# Reading a nanobody interface with aspartate 1-decarboxylase

We begin with a nanobody that sits against bacterial aspartate 1-decarboxylase mainly through its CDR2 and CDR3 loops.

Target: MQKIILNSKIHRMLVTNKNINYEGSIEIDKEILDLSNIHEGEMVQVVNLNTGERFETYTIAGKPGSRVCALNGGAARKGEIGDLLLIMSYCIIDLDKIETHKPTILIMGEGNEVKAKK

Starting nanobody: EVQLQASGGGFVQPGGSLRLSCAASGYLGSIAFIGWFRQAPGKEREFVSAILLRGTDFTYYADSVKGRFTISRDNSKNTVYLQMNSLRAEDTATYYCAPPNGGNLALGPSEYDYWGQGTQVTVSS

This is the structural model for those sequences.
């Protein structure tokens, strides 16, 4: 039996960019993707903490150190620059591995600096 | 579009401090980020700092100024400030504030189409 379980969560990532005419995605500073154990192209669920909007998209890597979080294409209609997001990835694991599974959790601080990694 | 005016430049000795102002006129509701740039003679404009004008605090600094410069805002006066401490000769430049295209966070000068007048900062012994 397999379960869909939280793989990674980025807490309170601030939207820095919107690009309605790009292909639909969420673009995240590559350093933050690497720290969060989220890979480019990975599907994520996004929750806009300011509006309550929820949507799914895939990630693309932004320039390392840029602090970027961009809502591209249709995702641009799901938030505004300055909104705070929850960004979650999920994985499929065997039931017998659940007890040892530990998701990666990043807590974002000002300027989209990583405040804590859990 | 909004007009941004940088001011507060001057002559200062190494180790000194100076505060620049970026005053906005016109419609502010479309501006999310404001960037500070500087340009020394014969050099390209380089990123200094950016600040988000709305929502939760967001500031970002170039590595060359981090820890010495502090960007801040006073929304009641439609003004952004750049507090420059521990000034060095290499900080000598014309300083500009500008809104990035589309309101996006942008670290490159090519992302900015509209530059106001700059203000000169000269750090000399």
């Amino acid at each position: 039996m397999q379960k869909i379980i939280l793989n990674s969560k980025i807490h309170r990532m601030l939207v820095t960019n919107k690009n309605i005419n790009y292909e639909g995605s969420i673009e995240i500073d590559k350093e933050i993707l690497d720290l969060s154990n989220i890979h480019e192209g990975e599907m994520v669920q996004v929750v806009n903490l300011n509006t309550g909007e929820r949507f799914e998209t895939y990630t693309i890597a932004g320039k390392p150190g840029s602090r970027v979080c961009a809502l591209n294409g249709g995702a641009a209609r799901k938030g505004e620059i300055g909104d705070l997001l929850l960004i979650m990835s999920y994985c499929i694991i065997d039931l017998d591995k659940i007890e040892t599974h530990k998701p990666t959790i990043l807590i974002m601080g000002e300027g989209n600096e990583v405040k804590a990694k859990k | 579009e909004v007009q941004l005016q940088a001011s507060g430049g001057g002559f200062v000795q190494p180790g000194g401090s100076l505060r620049l102002s970026c005053a906005a006129s016109g419609y502010l509701g479309s501006i999310a980020f404001i960037g500070w740039f500087r340009q020394a003679p014969g050099k390209e404009r380089e990123f200094v700092s950016a600040i988000l004008l709305r929502g939760t605090d967001f500031t970002y600094y170039a590595d060359s100024v981090k820890g010495r410069f502090t960007i801040s805002r006073d929304n009641s006066k439609n003004t952004v400030y750049l507090q420059m401490n521990s000034l060095r000769a290499e900080d000598t430049a014309t300083y500009y504030c500008a809104p990035p295209n589309g309101g996006n966070l942008a670290l490159g000068p090519s992302e900015y189409d509209y530059w106001g007048q700059g203000t000169q900062v000269t750090v000399s012994s």

Numbering runs sequentially along each chain, without an antibody scheme. In CDR1, Ala32 and Phe33 touch target Ile81. In CDR2, Phe58 lies across target Leu14, Thr16, Gly111 and Asn112, while Asp57 sits near the like charge of target Glu110. In CDR3, Asn104 and Leu105 meet the target stretch from Thr16 to Asn19.

Every structure and every effect on binding here comes from computational prediction, with nothing measured. We compare each mutant with the best design so far, the reference.

## Thr56 to Phe, Asp57 to Ala

Is changing threonine 56 to phenylalanine and aspartate 57 to alanine harmful or helpful? Helpful, by prediction, and this mutant becomes the reference. Thr56 only grazes target Leu84, whereas Phe56 rests against it. Ala57 removes the negative charge beside target Glu110 and forms a backbone hydrogen bond with target Gly111. Better packing and less repulsion plausibly outweigh a lost salt bridge from binder Lys66 to target Glu113, though we cannot divide the credit.

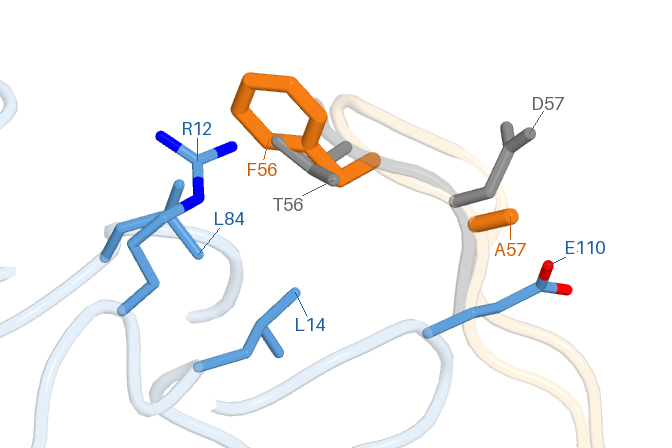
Threonine 56 to phenylalanine and aspartate 57 to alanine, with old side chains gray, new ones orange, and target Leu14, Leu84 and Glu110 blue. The close-ups each come from a single predicted structure, whose polar contacts are dashed; the description keeps to bonds found in a majority of the models.

## Ala32 to Pro, Ala57 to Asp, Phe58 to Tyr

Would alanine 32 to proline, alanine 57 to aspartate and phenylalanine 58 to tyrosine weaken binding or strengthen it? Weaken it greatly, the prediction says, and no reliable pose emerges. Restored repulsion with target Glu110 is one possible cause.

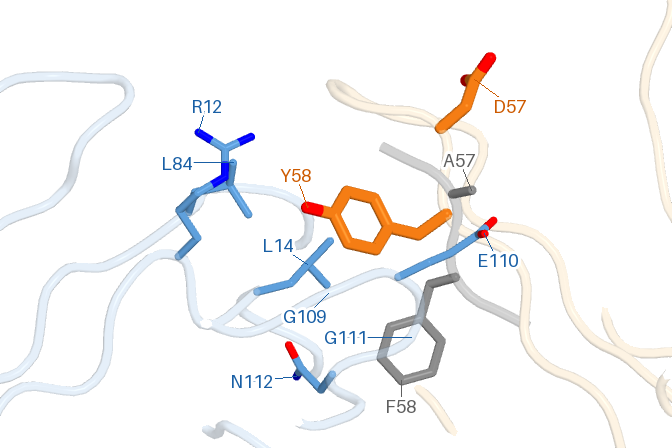
Alanine 57 to aspartate and phenylalanine 58 to tyrosine, near target Glu110 and Gly111.

## Ser30 to Asn, Phe33 to Tyr, Gly55 to Lys

With serine 30 to asparagine, phenylalanine 33 to tyrosine and glycine 55 to lysine, does the binder gain or lose affinity? It gains predicted affinity, and we carry all three forward. Tyr33 keeps the ring against target Ile81 and adds a hydrogen bond to the backbone of target Thr16. Binder positions 30 and 55 make no lasting contact before or after, so the hydroxyl is the likeliest explanation, although it is not tested alone.

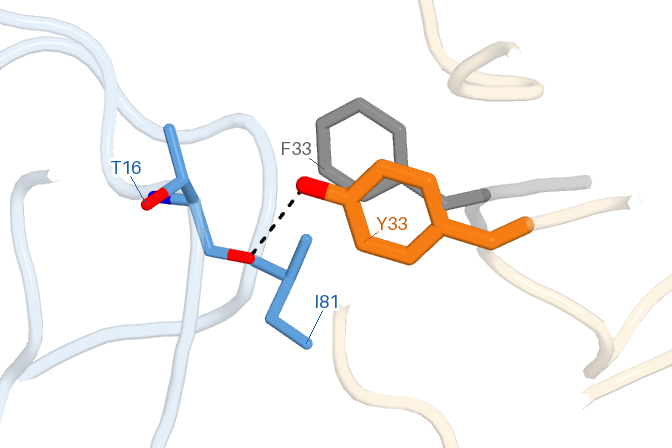
Phenylalanine 33 to tyrosine, beside target Thr16 and Ile81.

## Phe56 to Ile, Ala57 to Tyr

Do phenylalanine 56 to isoleucine and alanine 57 to tyrosine make a stronger or weaker binder? A much weaker one, as modelled. Ile56 reaches target Leu14 and Gly82 as well as Leu84, but Tyr57 loses the backbone hydrogen bond to target Gly111. Perhaps the bulky ring displaces the loop.

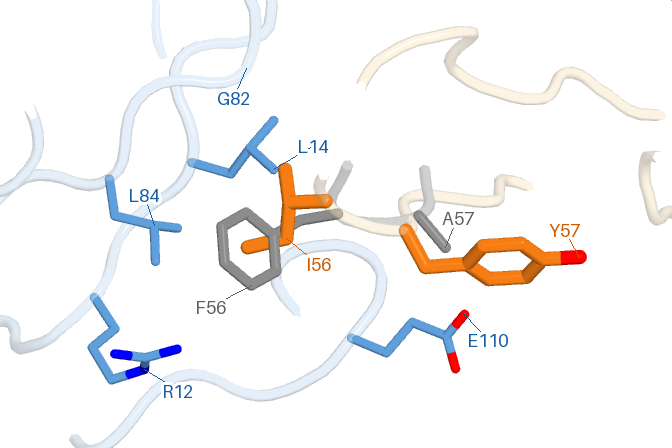
Phenylalanine 56 to isoleucine and alanine 57 to tyrosine, near target Leu14, Leu84 and Glu110.

## Ala57 to Gly, Gly103 to Leu

What would you expect from alanine 57 to glycine with glycine 103 to leucine? Expect far weaker binding, with no dependable placement. Glycine may loosen the backbone that meets target Gly111, or leucine may not fit where Gly103 skims target Ile81.

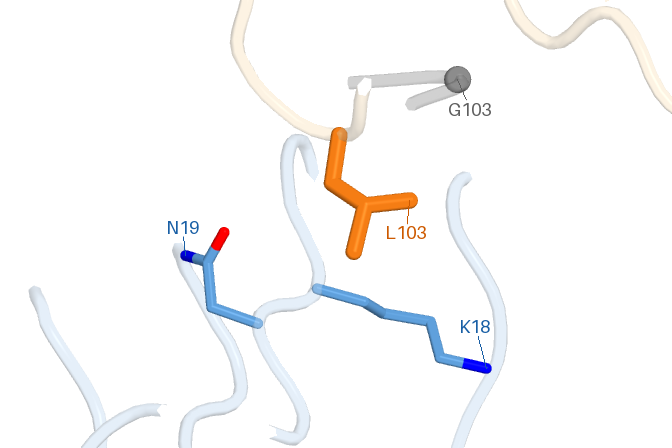
Glycine 103 to leucine, overlaid on the reference pose near target Lys18 and Asn19.

## Phe56 to Tyr

Does phenylalanine 56 to tyrosine help or harm the complex? Neither; it is computed to be roughly neutral. Either ring leans on target Leu84, and the hydroxyl seems to add nothing. We keep phenylalanine.

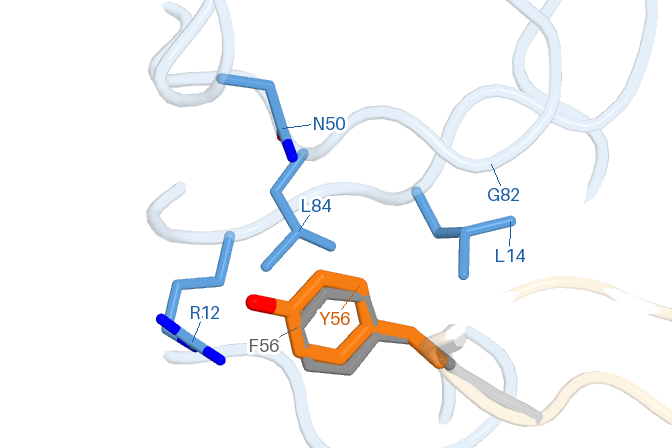
Phenylalanine 56 to tyrosine, among target Leu14, Gly82 and Leu84.

## Phe56 to Thr, Phe58 to Tyr, Gly103 to Leu

Would a mutant with phenylalanine 56 to threonine, phenylalanine 58 to tyrosine and glycine 103 to leucine bind more weakly or more strongly? Far more weakly, by prediction, and its position is uncertain. It gives up the ring against target Leu84, but the other mutations may also contribute.

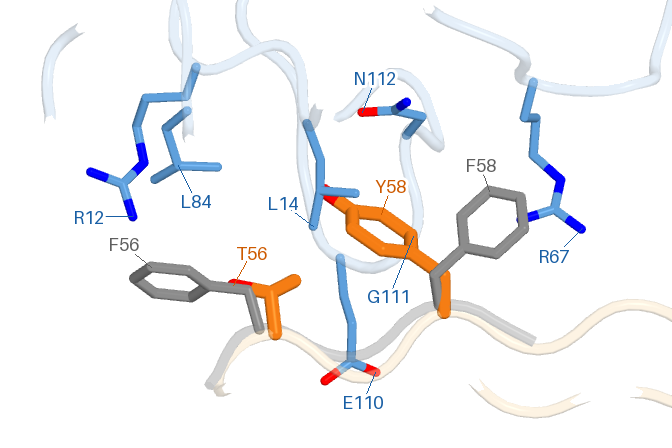
Phenylalanine 56 to threonine and phenylalanine 58 to tyrosine, overlaid on the reference pose near target Arg67, Leu84 and Gly111.

## Ala32 to Glu

Does alanine 32 to glutamate raise or lower affinity? It lowers predicted affinity sharply, leaving no trustworthy pose. Ala32 lies against hydrophobic target Ile81, where a longer, charged side chain is probably hard to accommodate.

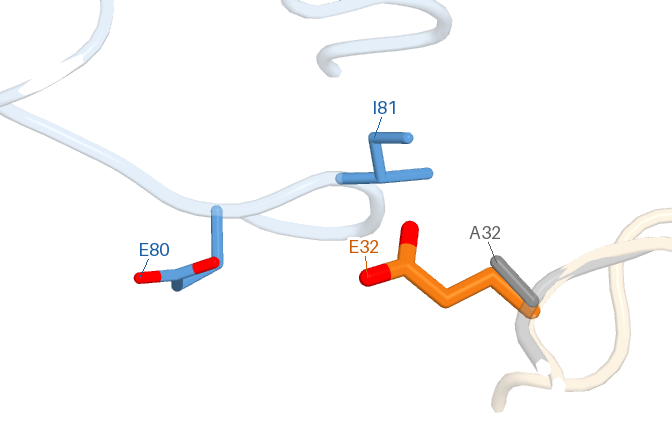
Alanine 32 to glutamate, overlaid on the reference pose beside target Glu80 and Ile81.

## Arg54 to Thr, Asn104 to Ile, Leu105 to Phe

Is the binder stronger or weaker with arginine 54 to threonine, asparagine 104 to isoleucine and leucine 105 to phenylalanine? Much weaker in the model, and it docks differently. Asn104 hydrogen-bonds to target Asn19 and the Lys18 backbone, while Ile104 ends up against target Met43 and Glu56. Losing that polar anchor may help explain the move.

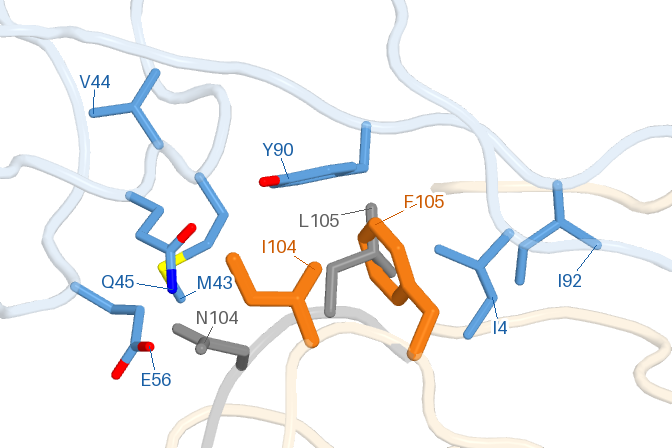
Asparagine 104 to isoleucine and leucine 105 to phenylalanine near target Met43, Glu56 and Tyr90, with the reference overlaid on the mutant's pose.

## Phe58 to Gln

What should happen if we change phenylalanine 58 to glutamine? Expect much weaker binding. Glutamine gains a hydrogen bond to the backbone of target Gly111 but gives up the ring's contacts with target Thr16 and Arg67. Binder Ala57 and Thr59 also lose their backbone hydrogen bonds, which suggests that the ring holds its neighbours in place.

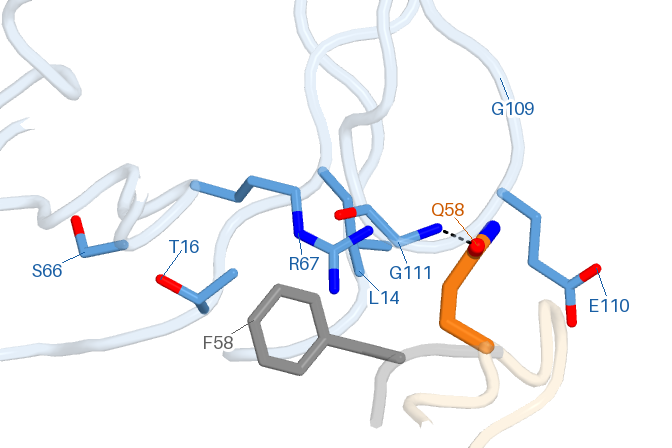
Phenylalanine 58 to glutamine, among target Thr16, Arg67 and Gly111.

## Thr59 to Trp

Is threonine 59 to tryptophan harmful or helpful? The prediction is helpful, and this mutant becomes the reference. The backbone hydrogen bond to target Arg67 remains, and the broad indole now covers target Glu110 and Gly111. This single mutation apparently adds packing without disturbing what is already there.

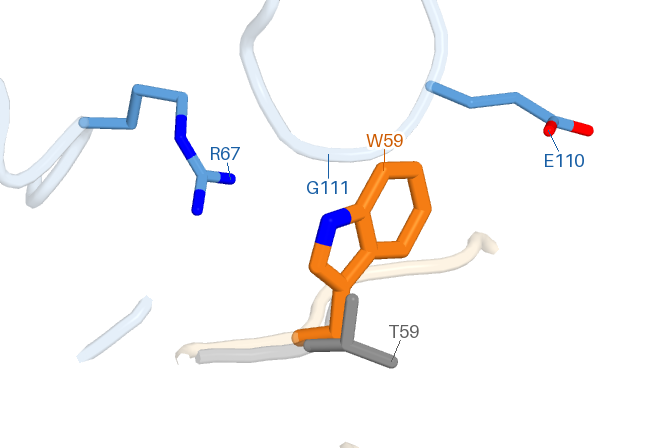
Threonine 59 to tryptophan, beside target Arg67, Glu110 and Gly111.

## Phe56 to Met, Asn104 to Val

Would phenylalanine 56 to methionine with asparagine 104 to valine loosen or tighten binding? Loosen it greatly, as computed. Met56 still touches target Leu84, but Val104 trades the hydrogen bonds to target Lys18 and Asn19 for contact with Ile81. That trade is the likelier cause, and a new salt bridge between binder Asp63 and target Lys63 does not rescue the mutant.

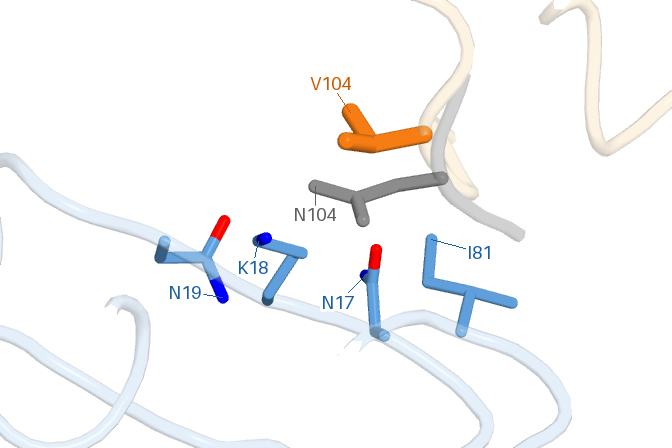
Asparagine 104 to valine, near target Asn17, Lys18, Asn19 and Ile81.

## Tyr33 to Phe, Phe58 to Tyr, Leu105 to Pro

Is affinity gained or lost with tyrosine 33 to phenylalanine, phenylalanine 58 to tyrosine and leucine 105 to proline? Predicted affinity falls steeply, with no convincing pose. Phe33 lacks the hydroxyl that can reach target Thr16, and proline may distort the backbone that bonds to target Asn17. We cannot separate the causes.

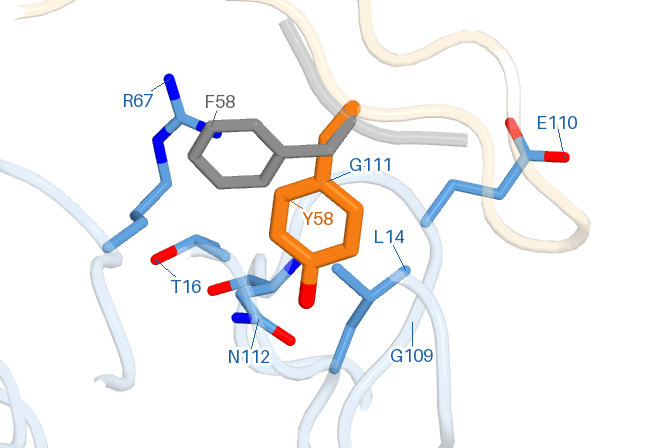
Phenylalanine 58 to tyrosine, overlaid on the reference pose near target Thr16, Arg67 and Gly111.

## Arg54 to Met

Does arginine 54 to methionine give a stronger or weaker binder? A weaker one, by prediction. Arg54 lies against target Gly82, whereas methionine merely brushes target Ile81. The arginine shows no salt bridge, so its reach may matter more than its charge.

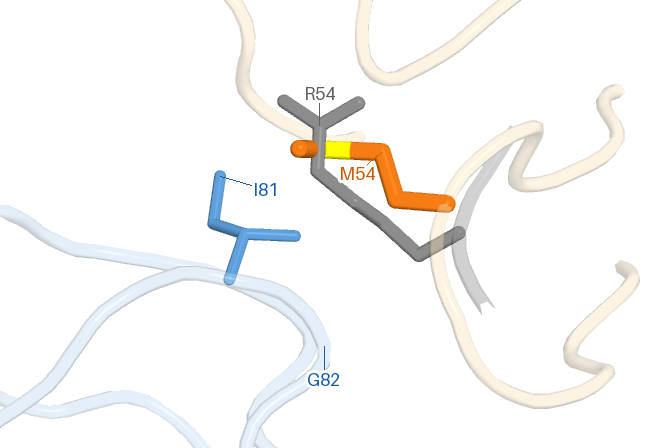
Arginine 54 to methionine, beside target Ile81 and Gly82.

## Phe58 to Asp

What do you expect of phenylalanine 58 to aspartate? Expect far weaker binding, with no settled pose. The ring spanning target Thr16, Arg67 and Gly111 is gone, and a negative charge near target Glu110 may compound the loss.

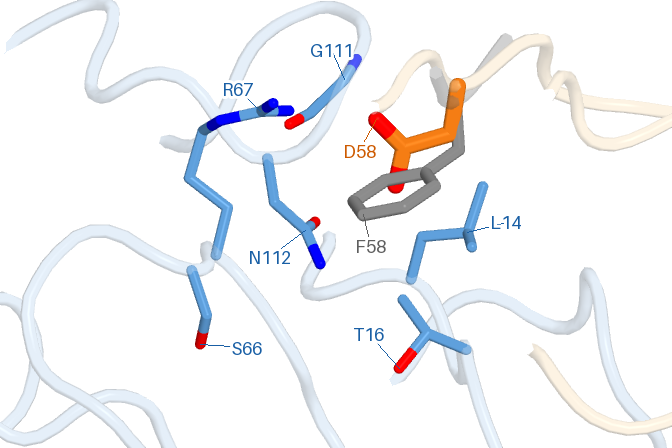
Phenylalanine 58 to aspartate, overlaid on the reference pose near target Thr16, Arg67 and Gly111.

## Phe56 to Tyr, alongside Trp59

With Trp59 now in the binder, does phenylalanine 56 to tyrosine harm or help? Again neither, as modelled. Contact with target Leu84 persists with either ring, and the reference stays.

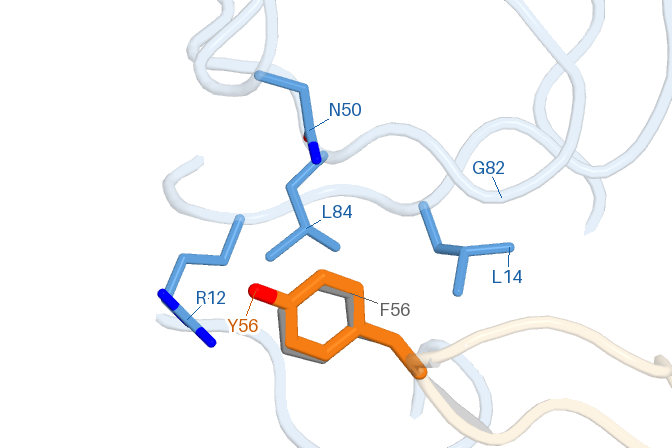
Phenylalanine 56 to tyrosine, near target Arg12, Asn50 and Leu84.

## Tyr33 to His

Would tyrosine 33 to histidine make binding weaker or stronger? Far weaker, the calculation suggests, and the binder cannot be placed reliably. Histidine is shorter and more polar, so it probably cannot both cover target Ile81 and reach the backbone of target Thr16.

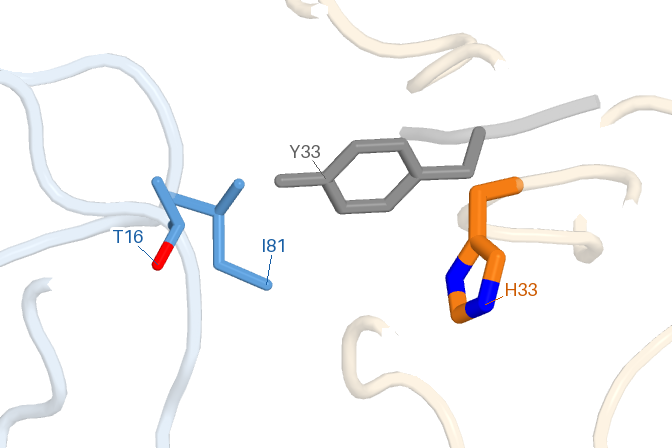
Tyrosine 33 to histidine, beside target Thr16 and Ile81.

## Phe58 to Tyr, Asn104 to His

Do phenylalanine 58 to tyrosine and asparagine 104 to histidine add affinity or cost it? They cost predicted affinity. Tyr58 keeps the ring's contacts and adds a hydrogen bond to the backbone of target Ser66, while His104 loses the bonds to target Lys18 and Asn19. The contacts point toward histidine as the cause, but neither mutation is tested alone.

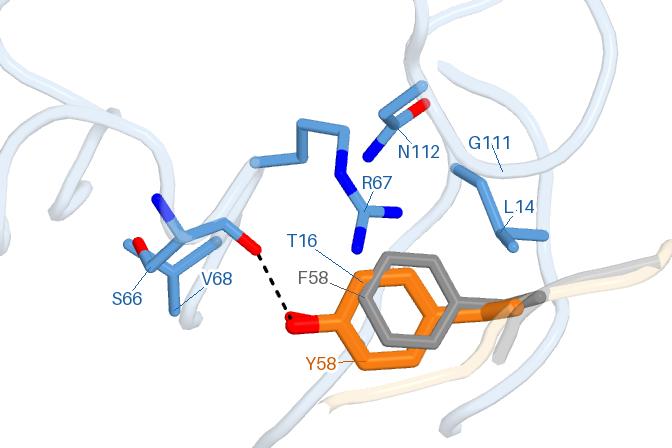
Phenylalanine 58 to tyrosine, among target Thr16, Ser66, Arg67 and Gly111.

## The resulting design and what the target asks of it

The best design carries serine 30 to asparagine, phenylalanine 33 to tyrosine, glycine 55 to lysine, threonine 56 to phenylalanine, aspartate 57 to alanine and threonine 59 to tryptophan. It is predicted to bind far better than the start, with a confidently modelled interface.

Final nanobody: EVQLQASGGGFVQPGGSLRLSCAASGYLGNIAYIGWFRQAPGKEREFVSAILLRKFAFWYYADSVKGRFTISRDNSKNTVYLQMNSLRAEDTATYYCAPPNGGNLALGPSEYDYWGQGTQVTVSS

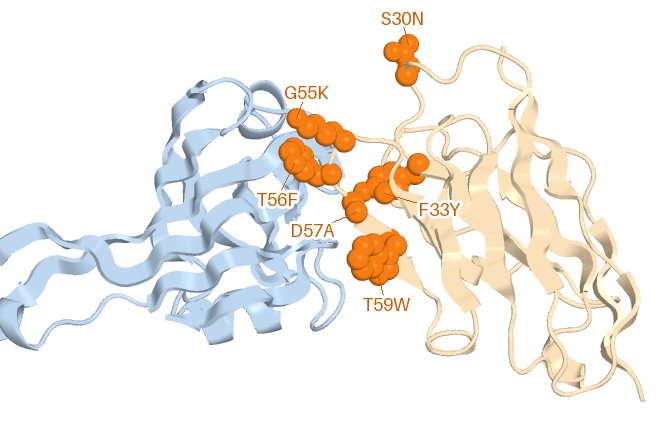
The whole final complex, with the target pale blue, the binder pale orange and side chains that differ from the start as orange spheres.

So what does this target want? In CDR2, the predictions favor aromatic side chains around a small, uncharged residue: phenylalanine or tyrosine at 56 against target Leu84, alanine at 57 beside target Glu110, phenylalanine at 58 across target Thr16, Arg67 and Gly111, and tryptophan at 59 over target Glu110 and Gly111. Binder Leu52, Arg54 and Tyr60 extend this surface to target Leu14, Gly82 and Ser66, respectively.

Elsewhere they favor well-placed hydrogen bonds: Tyr33 to the backbone of target Thr16, Asn104 to target Lys18 and Asn19, and the Leu105 backbone to target Asn17.

Single mutations argue against glutamate at binder position 32, histidine at 33, methionine at 54, and glutamine or aspartate at 58. With less certainty, combined mutations argue against replacing Ala57 or Asn104, or putting leucine at 103. Throughout, the predictions favor added contact that leaves the CDR2 rings and the Asn104 hydrogen bonds in place.